A tryptophan, the only one in the sequence, marks one end of the surface we are looking at. From there a long helix carries a stripe of leucines, isoleucines and a valine, bordered by glutamates and asparagines. The target is a BHLH domain-containing protein from Gigasporaceae.

Here is its sequence, possibly just one domain: MNENSPVNDSEHTRKKHAESEKKRRDEMNIRLDMLRKILASTPYPSNNVSKAELLQNVTLYIKELNNSMNQSRVNWNVEREVLLNEINHLNEEVNRLNGEINYLNQLLLTIQSLVN

And here is our starting minibinder, 87 residues long: SLKEALKAYKKAEEIYKEAAPRPGESPLDTTKRLIKVKKQLIEILREIDEIAKKAIDDPDIDIDTIEEIPKDASEVLKMIIEVIKLL

This is the structural model for those sequences.
Amino acid sequence: MNENSPVNDSEHTRKKHAESEKKRRDEMNIRLDMLRKILASTPYPSNNVSKAELLQNVTLYIKELNNSMNQSRVNWNVEREVLLNEINHLNEEVNRLNGEINYLNQLLLTIQSLVN
Amino acid sequence: SLKEALKAYKKAEEIYKEAAPRPGESPLDTTKRLIKVKKQLIEILREIDEIAKKAIDDPDIDIDTIEEIPKDASEVLKMIIEVIKLL
């Protein structure tokens, strides 16, 4: 009763572990392949490199992206301030010209009043 | 004189058409375009203001004739205010 059970149980457990390990490796390889595809459009090596080299190159690429995003944010803030300052300057000019036009209209009314 | 002011006003009408919304334009590019339109309209408004000043200082000019020049300026000012609302 138990003699076939130990051998079959041990082989069943060993096969079950092997299947679970294969599943984990297949899932890991799918994720690594996704990372290789992401890097394929970049200068960072993605093919024919070790898993460790791939992960290091992904890390470097992420650092590059973060630096690029920070630089873009800084550049946008500078451009925004330049545009806002130009808007303010133009609004001051509009106010000045509006005042001059209002003065000219009042002057015309005064001259018309003096003539009749 | 009045012909010069009307010509400047007609130019402002053409420039103001550039303020119309453009599909797919980024907010940054929209802002740059509207600032350019506003600057150009302000230059025209300044031009009409100078024409009006010269017309009022001309001793031979008819007052009824030159009162139209500030009206042209007021119309350009309205265009500028509309651009300001878009910014």

The binder lays its second and third helices along the stripe. All the structures and binding effects here are predicted by computer, and none is measured at the bench.

We begin with K32H, in the binder's second helix. The lysine forms a salt bridge with the target's E79 and rests against L83. This mutant ranks lower than the start and has no reliable bound structure. Histidine is shorter and mostly uncharged, so it probably cannot keep the bridge. We stay with the start.

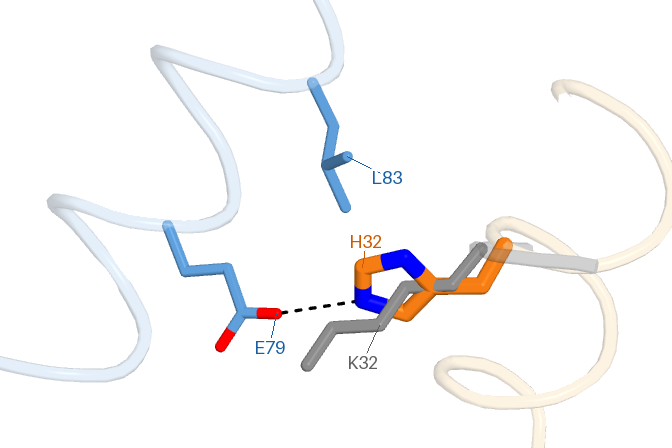
K32H is shown with the old side chain in gray, the new one in orange, and target residues E79 and L83 in blue. These views use one predicted model apiece and draw its polar contacts as dashes; the text follows the consensus of the predictions, so the two can differ.

Now take L77M and I84M, both in the third helix. L77 lies against the target's N98, while I84 just grazes N91. The pair is predicted to bind better and becomes the best design so far. M77 reaches the target's V94 as well as N98, and M84 brushes N91 and V94. Elsewhere, binder K39 gains a salt bridge to E86. Flexible methionine may follow this surface more closely, though we cannot divide the credit.

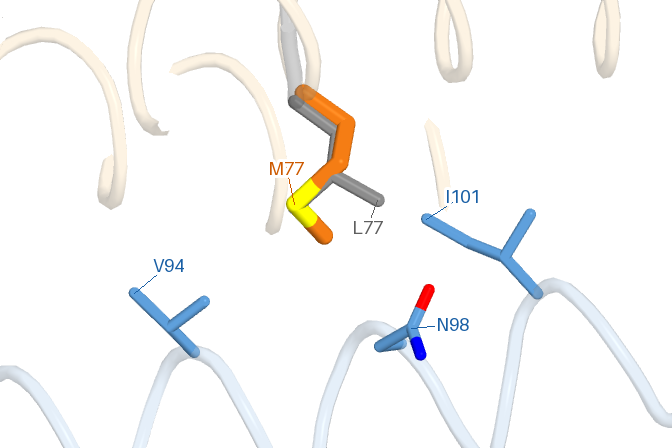
L77M appears beside target residues V94, N98 and I101.

Onto that design go I42R and E67R. I42 sits against the target's L90, E93 and V94, and E67 hydrogen-bonds to Q112. The ranking falls far lower, with no dependable placement of the binder, so neither is kept. Burying a charge in the hydrophobic stripe at position 42 is the likelier cause, but the mutations are not separated.

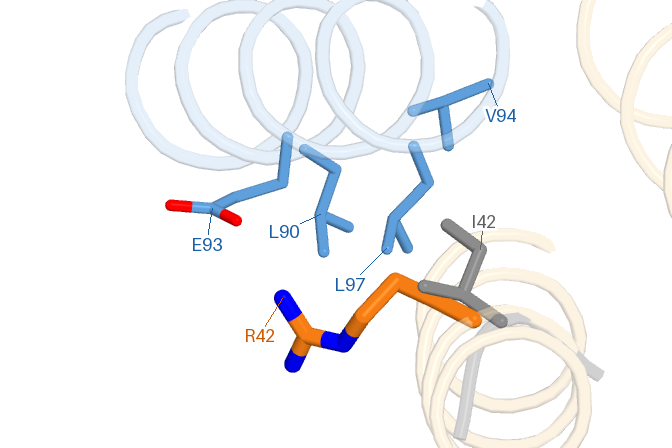
Target residues L90, E93, V94 and L97 surround I42R.

What about I42M with K53I? I42 has those same three partners, while K53 bridges to the target's E100 and leans on L104. Predicted binding is worse than for the best design so far. M42 keeps all three contacts, but I53 loses the bridge and only skims L104. That lost charge pair is a plausible reason, although the change of shape at 42 may contribute.

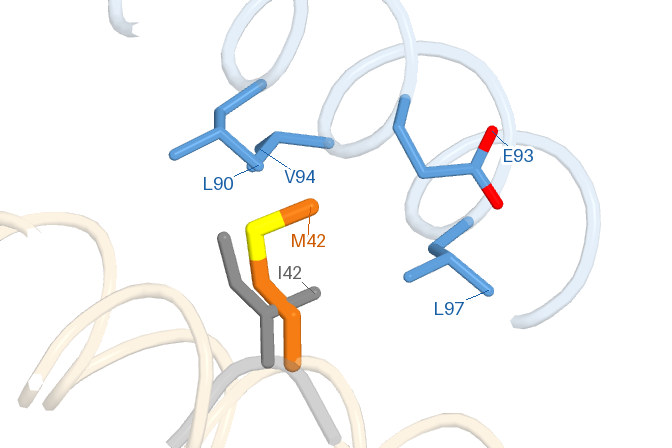
I42M is drawn with the target's L90, E93, V94 and L97.

Next come A52D and E67H. A52 has a faint contact with the target's L104, and E67 has its hydrogen bond to Q112. The rank is essentially unchanged, and we leave both behind. D52 now rests on L104, while H67 keeps the hydrogen bond and adds L108. Binder I63 comes off the target's I111, so gains and losses may cancel.

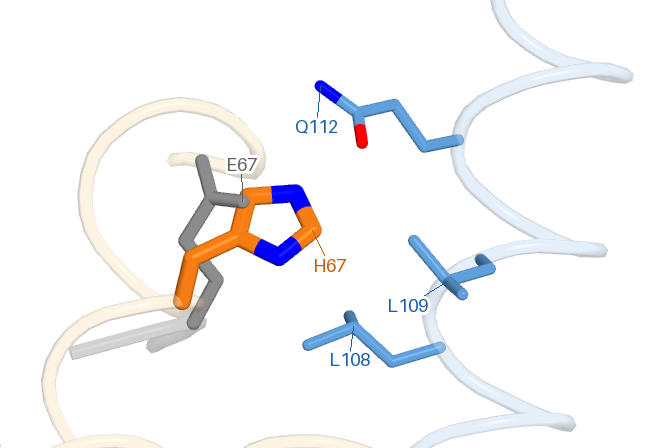
Here is E67H with target residues L108, L109 and Q112.

The next mutant combines L6Q and L28I. L6, in the first helix, has no lasting contact with the target. L28 meets our tryptophan, W76, along with E79. Predicted binding stays about level, and neither is adopted. I28 holds both partners and adds the target's L83, while a few contacts with E93 and L97 slip away. Exchanging similar hydrophobic side chains seems to matter little here.

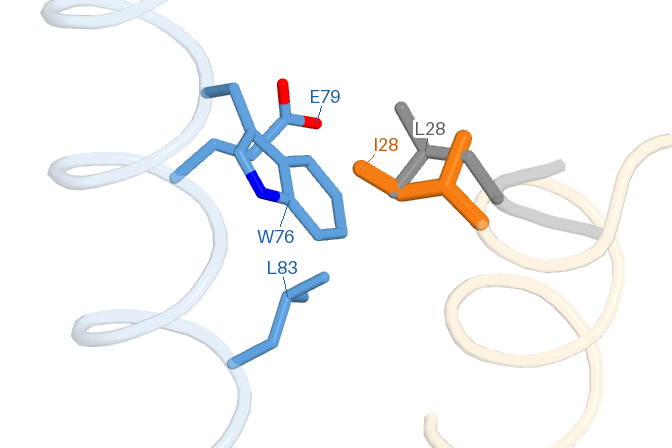
L28I is pictured alongside the target's W76, E79 and L83.

Consider L45Q with I80F. L45 covers the target's L97 and I101, and I80 touches V94. This combination is predicted to bind far worse than the best design so far, and no trustworthy complex emerges. Glutamine would put a polar amide against the stripe, and phenylalanine may crowd V94. Either could be responsible.

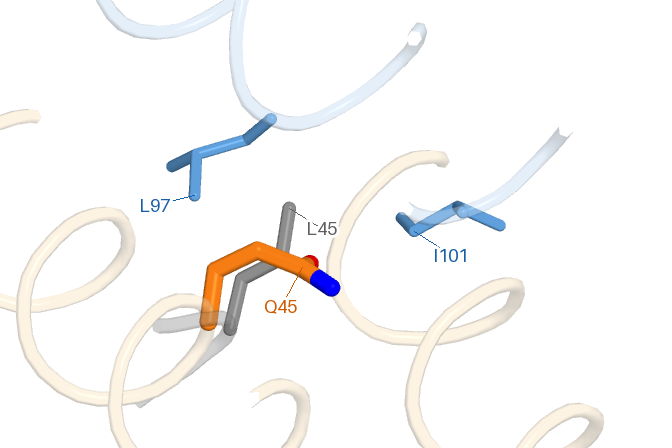
L45Q is seen with target residues L97 and I101.

L28Y and I66Q lie at opposite ends of the interface, where L28 contacts the target's W76 and E79 and I66 contacts L108. The mutant ranks far lower, and its position on the target is uncertain. Perhaps glutamine deprives L108 of a hydrophobic partner, or perhaps the tyrosine ring fits poorly beside the tryptophan.

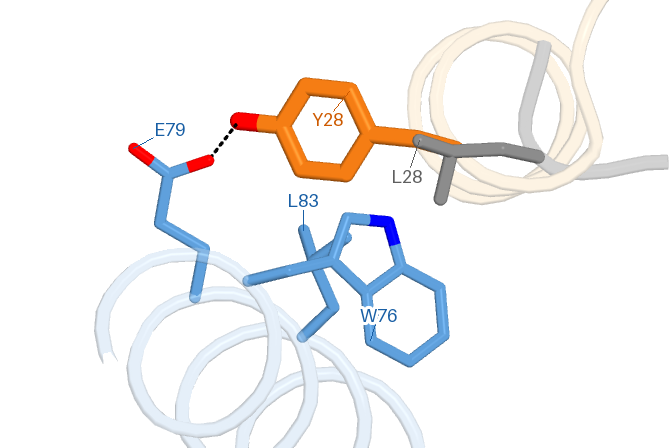
The target's W76, E79 and L83 accompany L28Y.

Now we pair L28N with I56A. Again L28 starts on the target's W76 and E79, while I56 lies across L104 and L108. The ranking hardly moves, and the best design so far stands. N28 retains only W76, and A56 makes glancing contact with L104 and L107. Since packing shrinks at no clear cost, these two side chains probably carry little of the load.

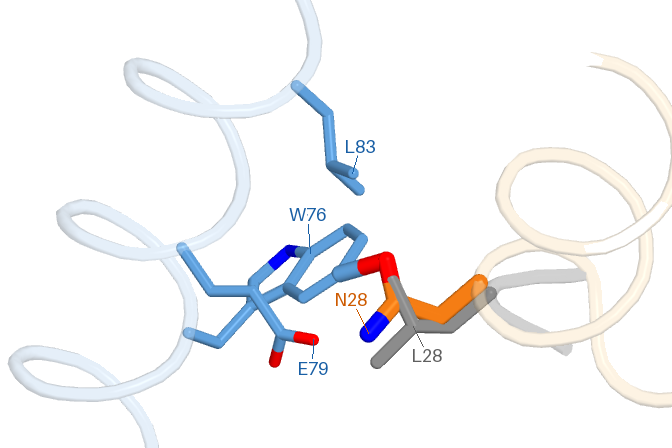
This view shows L28N near target residues W76, E79 and L83.

I80W comes alone, replacing the isoleucine that rests on the target's V94. Predicted binding is far worse, and there is no credible bound arrangement to inspect. This time we can assign the effect to one position. The likely explanation is that tryptophan's double ring needs more room than the helices leave it.

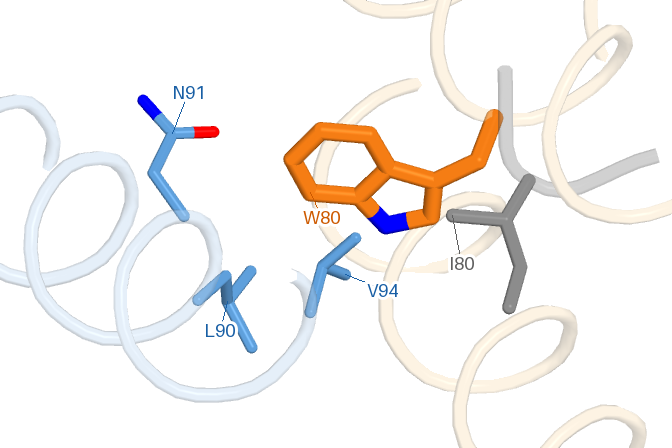
I80W is displayed with the target's L90, N91 and V94.

Turn to R46H and D49Q. R46 forms a salt bridge with the target's E93, and both old residues touch L97. Each also sits near a like charge on the target, R46 by R96 and D49 by E100. The pair ranks lower than the best design so far. Q49 contacts L97 and I101 and hydrogen-bonds to the L97 backbone, but H46 scarcely reaches L97. Losing the E93 bridge may outweigh any relief from repulsion.

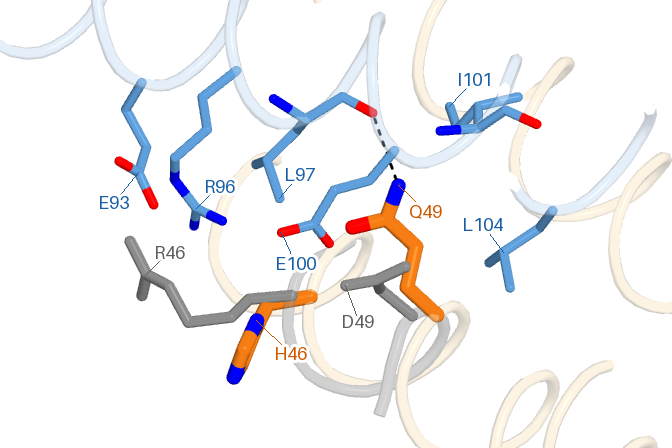
R46H and D49Q appear with target residues E93, R96, L97, E100, I101 and L104.

Then we have I35F with E67F. I35 nestles among the target's L83, E86 and I87, and E67 bonds to Q112. This mutant is predicted to bind worse, with a structure too uncertain to read contacts from. A rigid ring may not fit the space at 35, and phenylalanine's side chain cannot supply the hydrogen bond at 67.

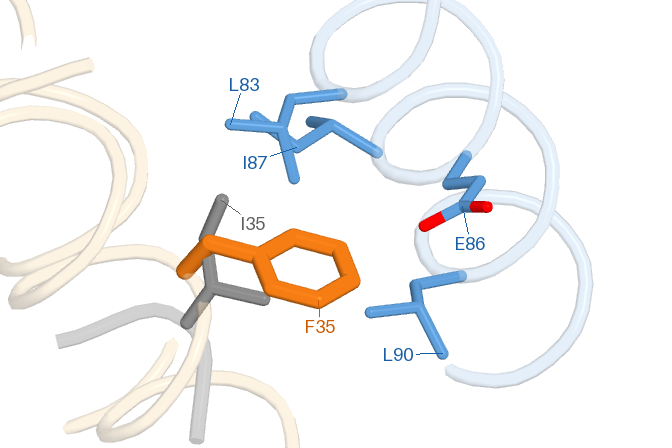
Around I35F are the target's L83, E86, I87 and L90.

With I80Y we return to the isoleucine facing the target's V94. It ranks lower than the best design so far. Y80 keeps V94 and hydrogen-bonds to N91 and the backbone of L90, yet binder L45 loses both L97 and I101. The ring may lever neighboring side chains off the stripe, a crowding effect that would also fit phenylalanine and tryptophan here.

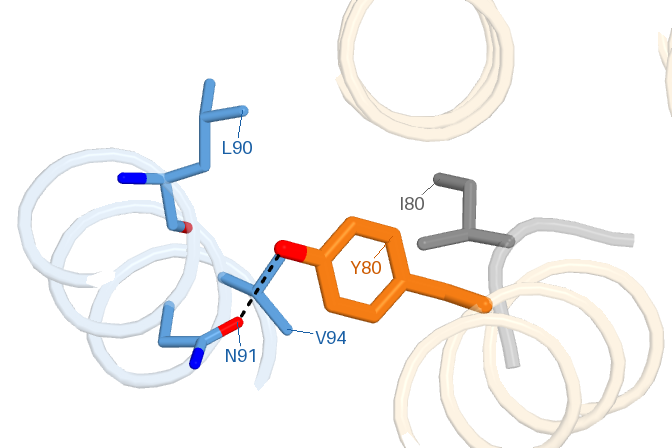
I80Y is set beside target residues L90, N91 and V94.

P70L changes a third-helix proline that touches the target's L108. The mutant ranks higher, so L70 joins the two methionines in the best design so far. Leucine spans the target's L104, N105 and L108. Binder I63 and E67 also settle onto L108, and I56 onto I111, although contacts with W76 and E86 and the Q112 hydrogen bond are lost. Broader hydrophobic coverage probably helps, and removing proline may steady the helix.

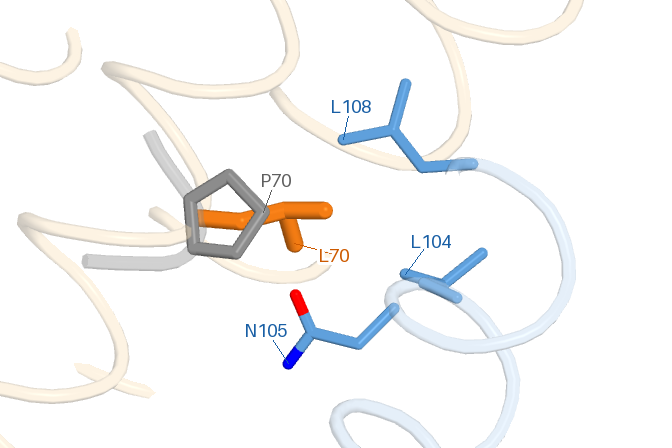
P70L is shown with the target's L104, N105 and L108.

From there, M77L restores the starting residue where methionine contacts the target's V94 and N98. Predicted binding is much the same, and we keep M77. Leucine holds only N98. The extra V94 contact therefore seems dispensable in this background, which cautions us against crediting the earlier gain to M77 alone.

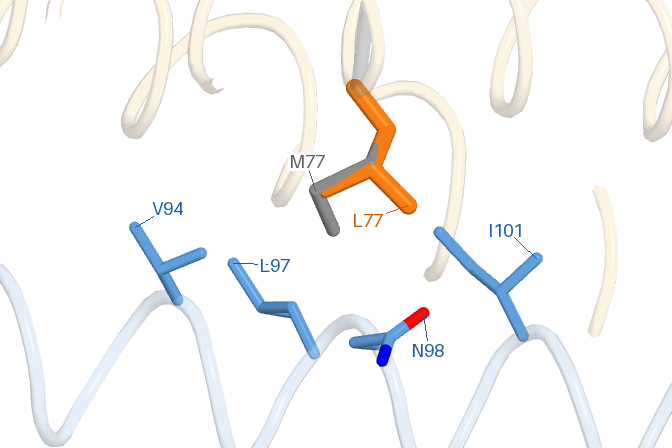
Target residues V94, L97, N98 and I101 frame M77L.

Now look at K38A with D49L. K38 lies on the target's L90 and hydrogen-bonds to N91, while D49 touches L97 close to the negative E100. Together they are predicted to bind better, and both enter the best design so far. A38 only brushes L90, but L49 fits against E100 and I101, and binder K39 regains its bridge to E86. Trading repulsion for packing at 49 is a reasonable explanation, though neither mutation is tested alone.

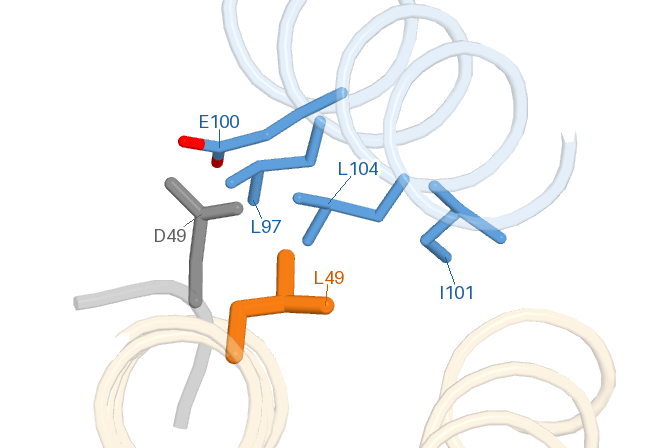
D49L is drawn among the target's L97, E100, I101 and L104.

I80V shortens an isoleucine that by now has only slight contact with the target's V94. The rank holds about steady, and I80 stays. Valine touches V94 just as lightly. This position apparently accepts a smaller aliphatic side chain more readily than a ring.

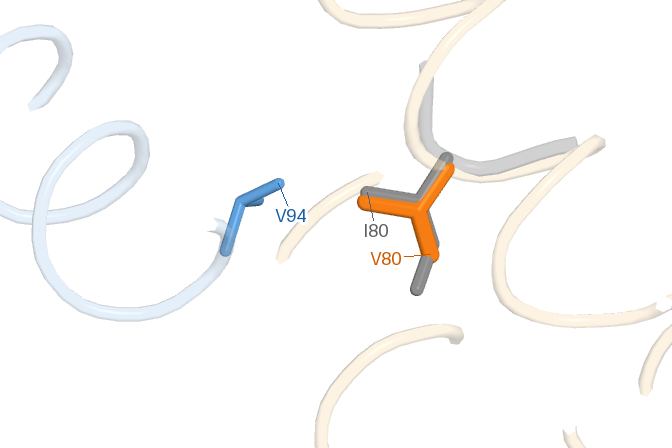
I80V is pictured next to the target's V94.

Take A38V with A73L. The two alanines graze the target's L90 and I101, respectively. We see no real change in predicted binding, and neither is carried forward. Each larger side chain sits more fully on its partner, but binder I42 loses L97 and binder L49 loses I101. The added bulk seems merely to redistribute the packing.

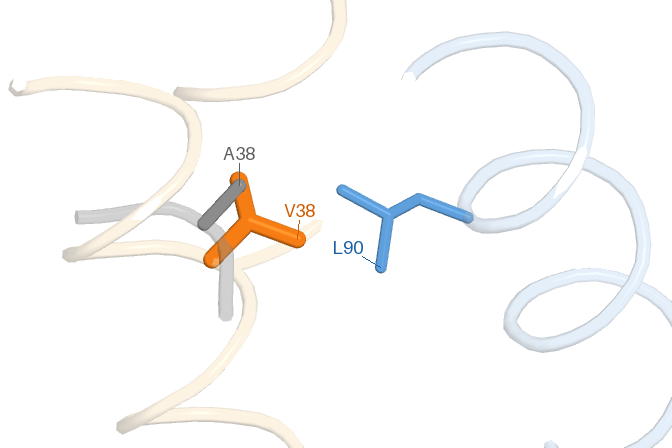
A38V is seen beside the target's L90.

The best design overall thus carries K38A, D49L, P70L, L77M and I84M. It ranks far higher than the start, and its interface is predicted with moderate confidence.

Its sequence is: SLKEALKAYKKAEEIYKEAAPRPGESPLDTTKRLIKVAKQLIEILREILEIAKKAIDDPDIDIDTIEEILKDASEVMKMIIEVMKLL

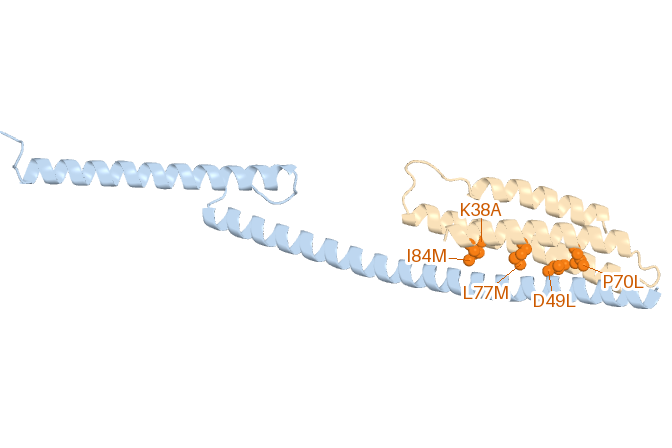
The whole final complex has the target in pale blue, the binder in pale orange, and side chains that differ from the start as orange spheres.

So what does this target want? The predictions favor a long run of aliphatic side chains against its hydrophobic stripe. From the binder's second helix, I35 covers L83, I87 and L90, while I42, L45 and L49 together cover L97 and I101. From the third, I63, I66 and L70 cover the stretch from L104 to I111, with leucine at 70 the one gain traced to a single mutation. Methionine or leucine serves at 77, and methionine suits 84.

Along the acidic border, the predictions favor long, positive side chains, with binder K32, K39, R46 and K53 paired to the target's E79, E86, E93 and E100. Binder positions 28 and 56 appear to tolerate smaller residues, and 38 takes alanine or valine.

The clearest thing to avoid is an aromatic ring at 80, where isoleucine or valine fits. Giving up the salt bridge at 32 also ranks lower. Paired mutations suggest, less firmly, keeping the bridges at 46 and 53 and avoiding a ring at 35, a negative charge at 49, and charged or polar side chains at 42, 45 and 66.